# Edits to an antibody Fv against a DUF4177 domain-containing protein

The target was a DUF4177 domain-containing protein from Bacteroidota.

Target sequence: MKKFDYKILTISVAHFRKSSFQTELNEKFSQWGEEGWELIKMEGISSGGMVFQGATTEEFLAVFKREK

Starting Fv, with residues numbered sequentially along each chain: VH: EVQLVESGAEVKKPGASVKVSCKASGYTFTDYYMHWVRQAPGQRLEWMGWIYPDDGVTKYSQKFQDRVTITRDTSASTAYMELSSLRSEDTAIYYCARDMNNFGWYDRNNGGAALDYWGQGTLVTVSS VL: QSALTQPASVSGSPGQSITISCTGTSSDVGFLFPISWFQQHPGKAPKLMLYDDSKRPSGVSSRFSGSKSGNTASLTISGLQAEDEADYYCSSYVLLRRQVFGGGTKLTVL

Co-folded model of the target and the binder:
Amino acid sequence: MKKFDYKILTISVAHFRKSSFQTELNEKFSQWGEEGWELIKMEGISSGGMVFQGATTEEFLAVFKREK
Amino acid sequence: EVQLVESGAEVKKPGASVKVSCKASGYTFTDYYMHWVRQAPGQRLEWMGWIYPDDGVTKYSQKFQDRVTITRDTSASTAYMELSSLRSEDTAIYYCARDMNNFGWYDRNNGGAALDYWGQGTLVTVSS
Amino acid sequence: QSALTQPASVSGSPGQSITISCTGTSSDVGFLFPISWFQQHPGKAPKLMLYDDSKRPSGVSSRFSGSKSGNTASLTISGLQAEDEADYYCSSYVLLRRQVFGGGTKLTVL
Repeated sequence: MKKFDYKILTISVAHFRKSSFQTELNEKFSQWGEEGWELIKMEGISSGGMVFQGATTEEFLAVFKREK
Repeated sequence: EVQLVESGAEVKKPGASVKVSCKASGYTFTDYYMHWVRQAPGQRLEWMGWIYPDDGVTKYSQKFQDRVTITRDTSASTAYMELSSLRSEDTAIYYCARDMNNFGWYDRNNGGAALDYWGQGTLVTVSS
Repeated sequence: QSALTQPASVSGSPGQSITISCTGTSSDVGFLFPISWFQQHPGKAPKLMLYDDSKRPSGVSSRFSGSKSGNTASLTISGLQAEDEADYYCSSYVLLRRQVFGGGTKLTVL
């Protein structure tokens, strides 16, 4: 029976649009990939906002797994 | 040297509004979320909301959502908190506090987030 | 708005160790939600003493240590000194960068 470890990352949407952040995040994901981490889920989180049409994802929740 | 310097004490009447300023120095103001936290006399700390100064996006506590407005002036490295329709129970010290996480991501397994620097606090007294 | 549960007061003698607990639910205290601890002297702003459950910022004495197990975090102060007499608050850094504070604990040094 395979056993897994899990890692949880939250990502603030505002930073996600910056090119320096995109580069840093790509490097970090690649580093975690070398350590055996696989991204299995990425989910948007929102509080619903004051105006639904103006309410966007405020964070992403990213879940990784790694075989033990 | 990170410093957060808040505006002076205020005395207000019920129904009025107050706007507290928080001037940041010693770091890149636009890179760090700024939080507002209040403390009524003899009461616990109470989170009110945050702003990301780069784009001005805010998040408010459900309790204060209808009365609080958090803004910033990036050219002055200053955040503002305005609380409207004041009541006597709004008498409190209002703090600004910096969120140390400026990466835009947070590894929940390994941390790296906290309110690391606080303003000196602004006493707002609401009396009839 | 929920609050984390702390004892109202704790006391100890100079040189002793004390522990302050901070208890929440699985939605605000656990492996996903790092706990910070703040010291507040009368008339002063809170000062960050611990973050990420157990990390000390630069300049904070190693007499301050922290741990977390299940839904309970603990602050331990060893070698108590008179200046440690203050209020202590825990806080949880929950989703969407929201903060949930404990009710505070008054530490008296006898």

All structures and binding outcomes described here were computed, and none was measured.

## Light-chain Leu96 to Gly

Changing light-chain Leu96 to Gly in CDR-L3 gave a design that ranked about level with the start. Leucine had rested against target Ser47, Glu58 and Glu59, whereas glycine kept only the backbone hydrogen bond to Glu59. Elsewhere, heavy-chain Arg108 lost its contacts, while heavy-chain Asp107 reached target Leu9 and light-chain Leu32 reached target Leu61. These gains may have offset the losses. Leu96 was retained.

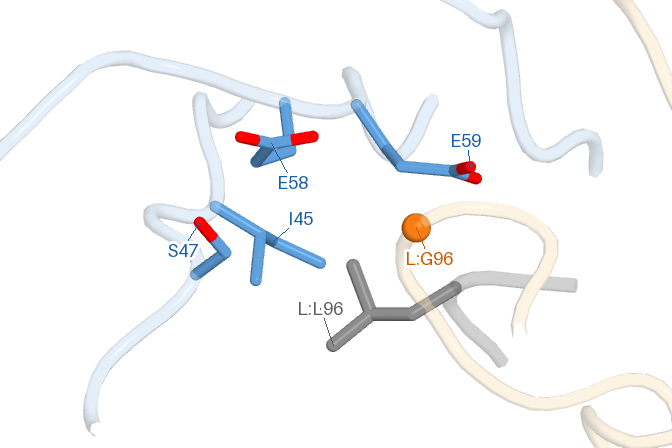
Light-chain Leu96 to Gly beside target Ile45, Ser47, Glu58 and Glu59, with the old side chain gray, the new residue orange and target residues blue. In every panel, a dashed line is a polar contact in that particular model; the text counts only contacts that most of the models share.

## Heavy-chain Tyr52 to Glu, Phe103 to Trp and Arg108 to Tyr

A design combining heavy-chain Tyr52 to Glu in CDR-H2 with Phe103 to Trp and Arg108 to Tyr in CDR-H3 scored below the start. Previously, Tyr52 had lain against target His15, Phe103 had grazed target Glu24, and Arg108 had contacted target Ile8 and Thr10. The variant could not be placed reliably on the target, so its contacts were unknown and no single edit could be blamed. None was kept.

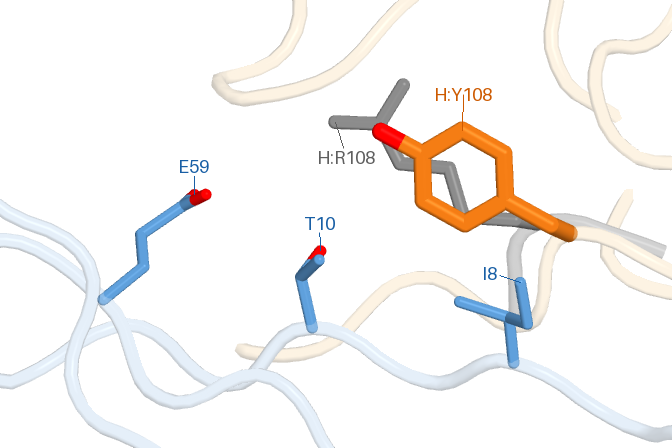
Heavy-chain Arg108 to Tyr, with target Ile8, Thr10 and Glu59.

## Heavy-chain Phe103 to Leu

With heavy-chain Phe103 changed to Leu, the design came out ahead of the start in the prediction. Phenylalanine had made only marginal contact with target Glu24, and the smaller, nonaromatic leucine brushed both Glu24 and His15 in the target's helical region. Such faint contacts did not explain the gain. This became the best design so far.

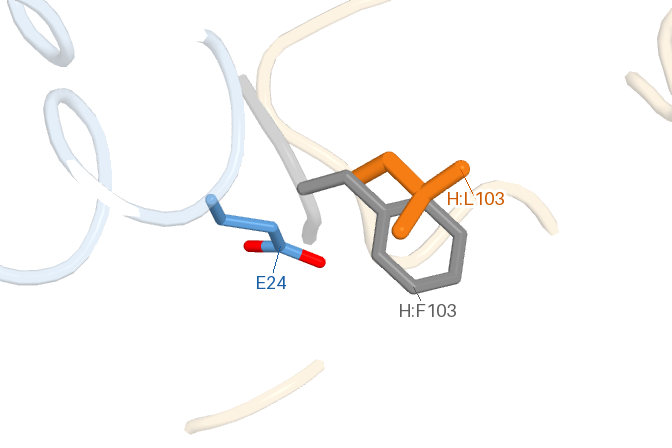
Heavy-chain Phe103 to Leu, with target Glu24.

## Light-chain Leu95 to Tyr

Replacing light-chain Leu95 with Tyr in CDR-L3 produced a design that ranked lower than the best design so far. Tyrosine preserved leucine's contact with target Ile45 and extended to Glu59, but heavy-chain Arg108 no longer lay against target Thr10. The larger ring may have disturbed nearby packing more than its extra reach was worth. Leu95 stayed.

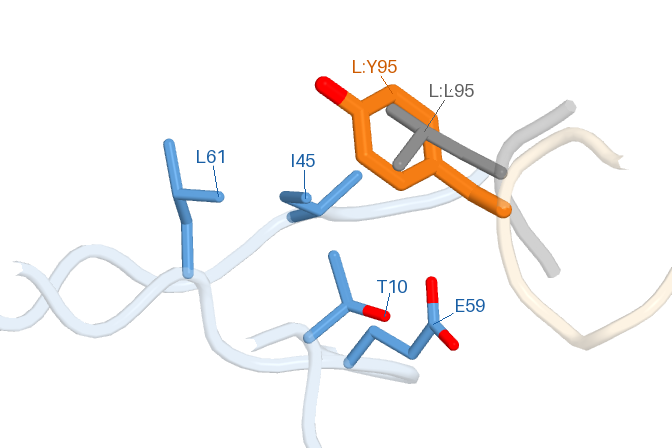
Light-chain Leu95 to Tyr, with target Thr10, Ile45, Glu59 and Leu61.

## Heavy-chain Asp55 to Ile

The edit of heavy-chain Asp55 to Ile in CDR-H2 scored above the best design so far. Aspartate had only skimmed target Lys18, whereas isoleucine settled against target Ala14, whose methyl group plausibly suited a nonpolar partner. Hydrogen bonds also appeared from heavy-chain Tyr52 to target His15 and from light-chain Arg97 to target Ser12. Together, these changes apparently outweighed the loss of the salt bridge between heavy-chain Asp54 and target Lys18. Ile55 was carried forward with Leu103.

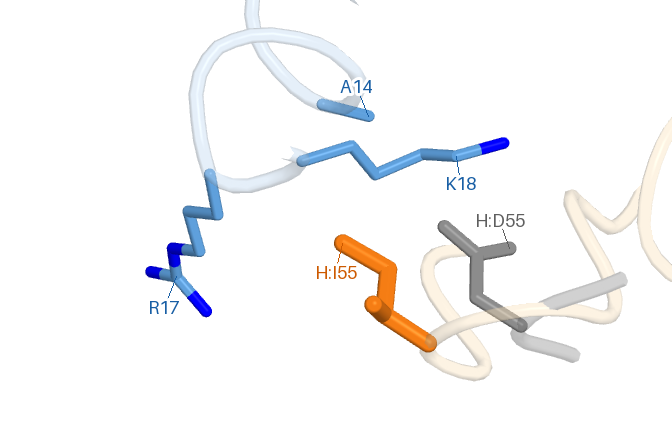
Heavy-chain Asp55 to Ile, with target Ala14, Arg17 and Lys18.

## Light-chain Leu32 to Met

Light-chain Leu32 to Met, in CDR-L1, left the ranking essentially unchanged from the best design so far. Both side chains sat against Ile8 on a target strand, as might be expected of hydrophobic residues of similar size. The edit was not adopted in this step.

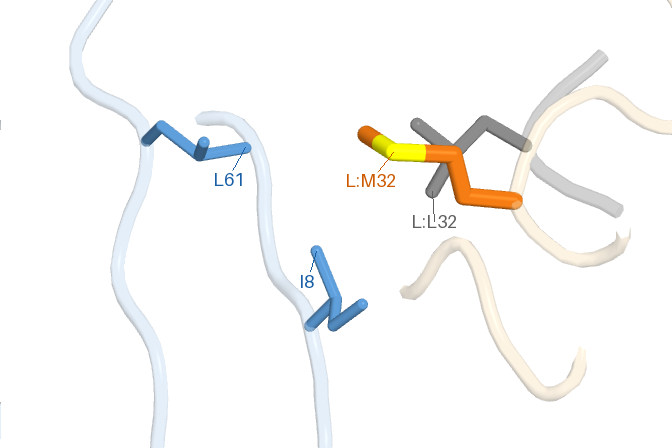
Light-chain Leu32 to Met, with target Ile8 and Leu61.

## Light-chain Leu95 to Asp

When light-chain Leu95 was changed to Asp, the variant came out behind the best design so far in the prediction. Leucine had lightly contacted target Thr10, Ile45 and Glu59, and aspartate kept only a faint contact with Glu59. Heavy-chain Arg108 also lost its packing against target Thr10, and heavy-chain Asn109 its hydrogen bond to target Tyr6. A carboxylate was probably a poor match for both the nonpolar Ile45 and the like-charged Glu59. Leucine was again retained.

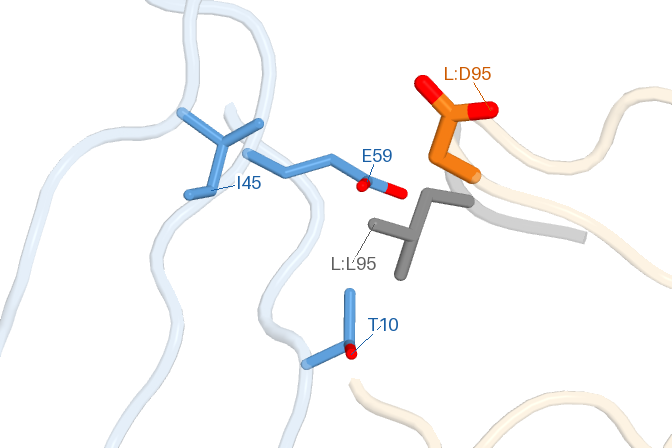
Light-chain Leu95 to Asp, with target Thr10, Ile45 and Glu59.

## Heavy-chain Trp105 to Asn

The design carrying heavy-chain Trp105 to Asn in CDR-H3 ranked far lower than the best design so far. Tryptophan had bridged target strand residues Leu9 and Ile11 and helical residues Phe21, Leu25 and Lys28. No dependable arrangement of the complex emerged with asparagine. A small polar amide presumably could not replace the broad indole ring on this mostly hydrophobic surface, and the edit was dropped.

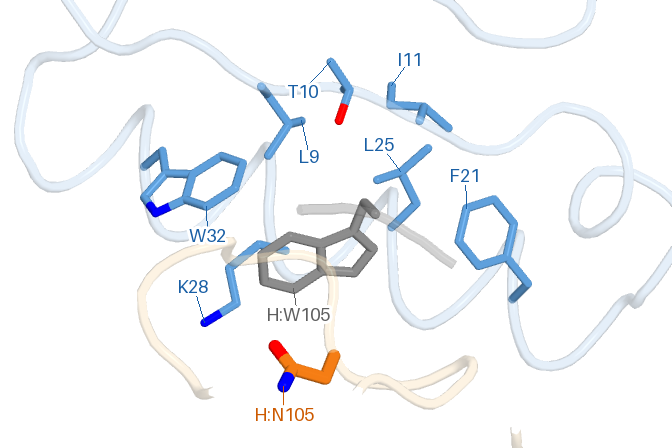
Heavy-chain Trp105 to Asn, laid onto the earlier design's pose, with target Leu9, Ile11, Phe21, Leu25, Lys28 and Trp32.

## Heavy-chain Tyr33 to Arg

Changing heavy-chain Tyr33 to Arg in CDR-H1 put the variant far behind the best design so far in the prediction. Tyrosine had both rested against target His15 and hydrogen-bonded to it. Arginine found no consistent partner, and the Fv shifted on the target. Heavy-chain Asp54 and Ile55 now contacted His15, and Asp54 regained its salt bridge to target Lys18. However, heavy-chain Tyr52, Lys59 and Gly104 lost their hydrogen bonds to target His15, Ser47 and Ser12, respectively. This suggested that the ring helped position the Fv in a way a flexible, charged side chain could not. Tyr33 was kept.

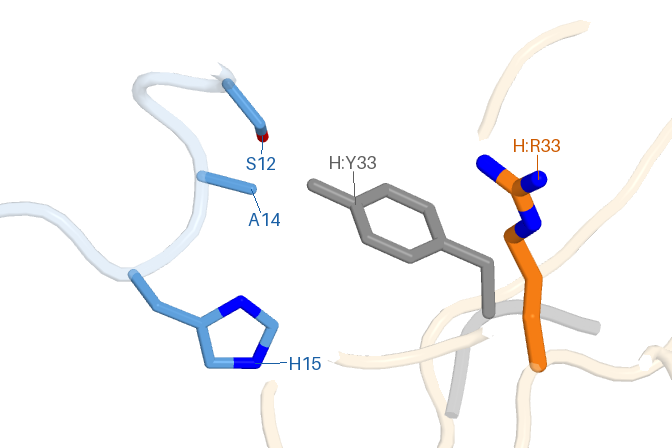
Heavy-chain Tyr33 to Arg, with target Ser12, Ala14 and His15.

## Heavy-chain Asn109 to Pro

Heavy-chain Asn109 to Pro, in CDR-H3, scored far below the best design so far. Asparagine had hydrogen-bonded to the backbone of target Tyr6 and Ile8 while lying against Lys7. The proline variant's placement was too uncertain to assign contacts. Proline has no hydrogen-bond donor and restricts the backbone, so it may have both removed those bonds and distorted the loop beside the target strand. The edit was discarded.

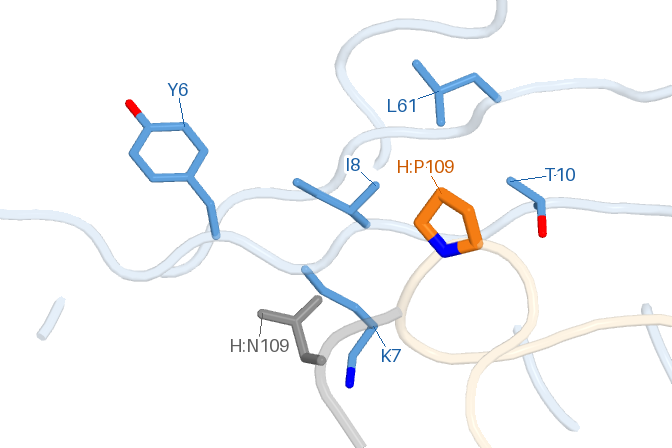
Heavy-chain Asn109 to Pro, laid onto the earlier design's pose, with target Tyr6, Lys7 and Ile8.

## Heavy-chain Gly104 to Asn

After heavy-chain Gly104 was changed to Asn in CDR-H3, the design ranked much lower than the best design so far. Glycine had formed a backbone-to-backbone hydrogen bond with target Ser12. Asparagine instead hydrogen-bonded to target His15 and pressed against His15 and Phe21. Although the salt bridge from heavy-chain Asp54 to target Lys18 returned, heavy-chain Trp105 lost contact with target Phe21 and Leu25, and heavy-chain Asn109 lost its bond to target Tyr6. The added side chain probably crowded the loop away from the strand and partly unseated the tryptophan. Gly104 remained.

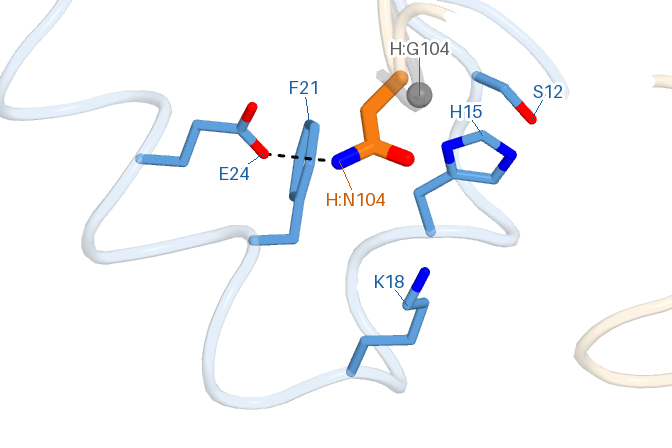
Heavy-chain Gly104 to Asn, with target Ser12, His15, Lys18, Phe21 and Glu24.

## Heavy-chain Val57 to Trp

Editing heavy-chain Val57 to Trp in CDR-H2 yielded a design that scored below the best design so far. Valine had just reached target Ala14, whereas tryptophan made fuller contact with Ala14 and also met target Glu58. The contacts did not account for the decline, but added packing evidently did not guarantee a better prediction. Val57 was retained.

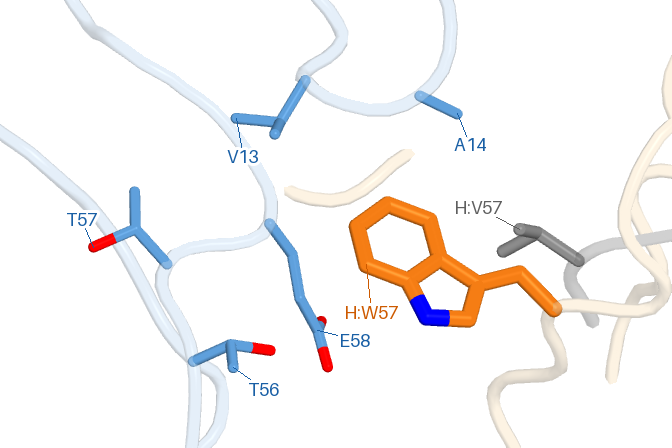
Heavy-chain Val57 to Trp, with target Val13, Ala14, Thr56, Thr57 and Glu58.

## Heavy-chain Leu103 to Met

Heavy-chain Leu103 to Met came out roughly even with the best design so far. In this background, leucine had grazed target His15 and Phe21, and methionine grazed only His15. A position so lightly engaged seemed to tolerate either hydrophobic side chain. Leu103 stayed in place.

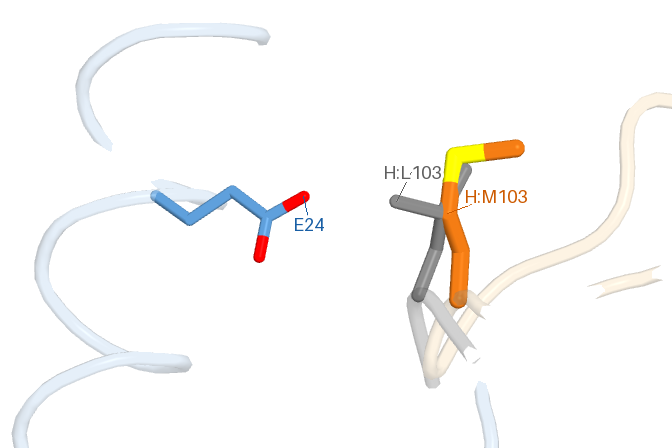
Heavy-chain Leu103 to Met, with target Glu24.

## Heavy-chain Arg108 to Val

With heavy-chain Arg108 changed to Val, the variant ranked on a par with the best design so far. Valine preserved the backbone hydrogen bond and packing with target Ile8 but gave up arginine's packing and hydrogen bond with target Thr10. Nearby, heavy-chain Asp107 gained packing against target Lys7, while heavy-chain Asn109 lost its bonds to the target backbone. Arginine's charge thus appeared dispensable. The result also suggested that the earlier cost of proline at position 109 involved more than lost hydrogen bonds. Valine was not adopted.

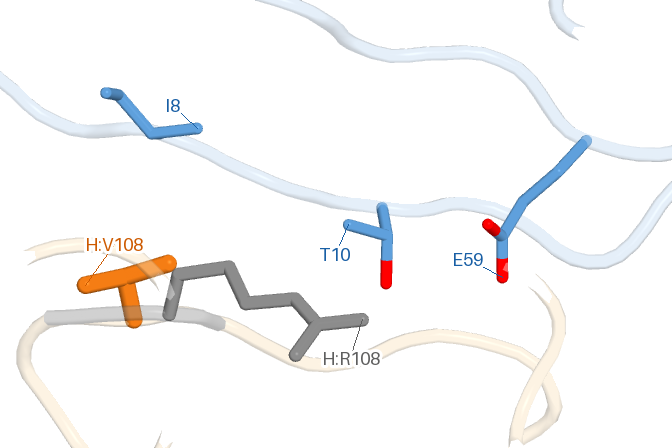
Heavy-chain Arg108 to Val, with target Ile8, Thr10 and Glu59.

## Heavy-chain Arg108 to Phe, light-chain Leu32 to Met and light-chain Gln99 to Trp

Together, heavy-chain Arg108 to Phe, light-chain Leu32 to Met and light-chain Gln99 to Trp ranked higher than the best design so far. Phenylalanine maintained the backbone bond to target Ile8 and lay across Ile8 and Thr10, although it could not reproduce arginine's hydrogen bond to Thr10. Met32 met target Ile8 more lightly than leucine had, and neither residue at position 99 in CDR-L3 consistently reached the target. Heavy-chain Trp105 lost contact with target Leu9, and light-chain Arg97 lost its bond to target Ser12.

An aromatic ring may have suited the nonpolar parts of this target strand, but the gain could not be assigned to one edit. Only Met32 had been tried alone, with little effect. All three were kept.

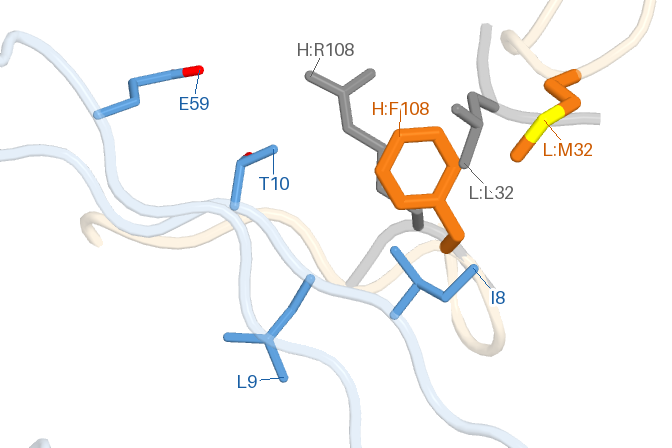
Heavy-chain Arg108 to Phe and light-chain Leu32 to Met, with target Ile8, Leu9, Thr10 and Glu59.

## The resulting design and what the predictions favored

The best design overall carried heavy-chain Asp55 to Ile, Phe103 to Leu and Arg108 to Phe, with light-chain Leu32 to Met and Gln99 to Trp. It ranked far higher than the start, and its interface was predicted with moderate confidence.

Final Fv: VH: EVQLVESGAEVKKPGASVKVSCKASGYTFTDYYMHWVRQAPGQRLEWMGWIYPDIGVTKYSQKFQDRVTITRDTSASTAYMELSSLRSEDTAIYYCARDMNNLGWYDFNNGGAALDYWGQGTLVTVSS VL: QSALTQPASVSGSPGQSITISCTGTSSDVGFMFPISWFQQHPGKAPKLMLYDDSKRPSGVSSRFSGSKSGNTASLTISGLQAEDEADYYCSSYVLLRRWVFGGGTKLTVL

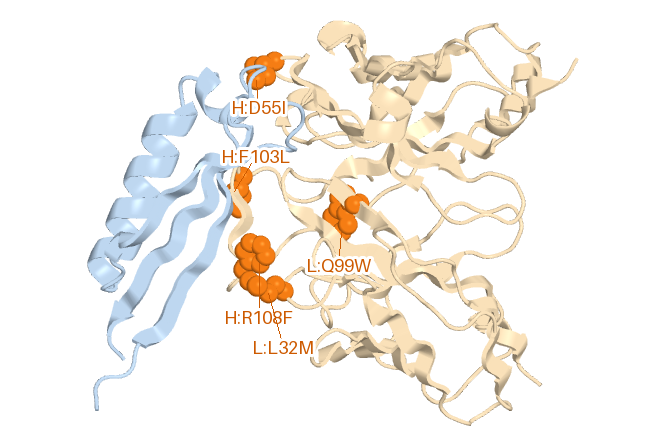
The whole final complex, with the target pale blue, the binder pale orange and side chains that differ from the start as orange spheres.

The predictions favored a CDR-H3 running along the target strand, with the backbones of heavy-chain Gly104, Tyr106 and Phe108 bonded to target Ser12, Thr10 and Ile8, respectively. Within that loop, they preferred glycine at 104, a large aromatic at 105 against target Ile11, Phe21 and Leu25, and asparagine over proline at 109. Heavy-chain Asp107 paired with target Lys7 but was never varied. Heavy-chain position 108 accepted arginine or a nonpolar residue, and position 103 did better with leucine than phenylalanine, with methionine about equal to leucine.

Around this core, the predictions favored heavy-chain Tyr33 against target His15, a nonpolar heavy-chain residue 55 against target Ala14, and a medium-sized hydrophobic light-chain residue 95 near target Ile45. They disfavored tryptophan at heavy-chain 57 and tyrosine or aspartate at light-chain 95. The edits most worth avoiding, by predicted outcome, were all in the heavy chain: arginine at 33, asparagine at 104 or 105, and proline at 109.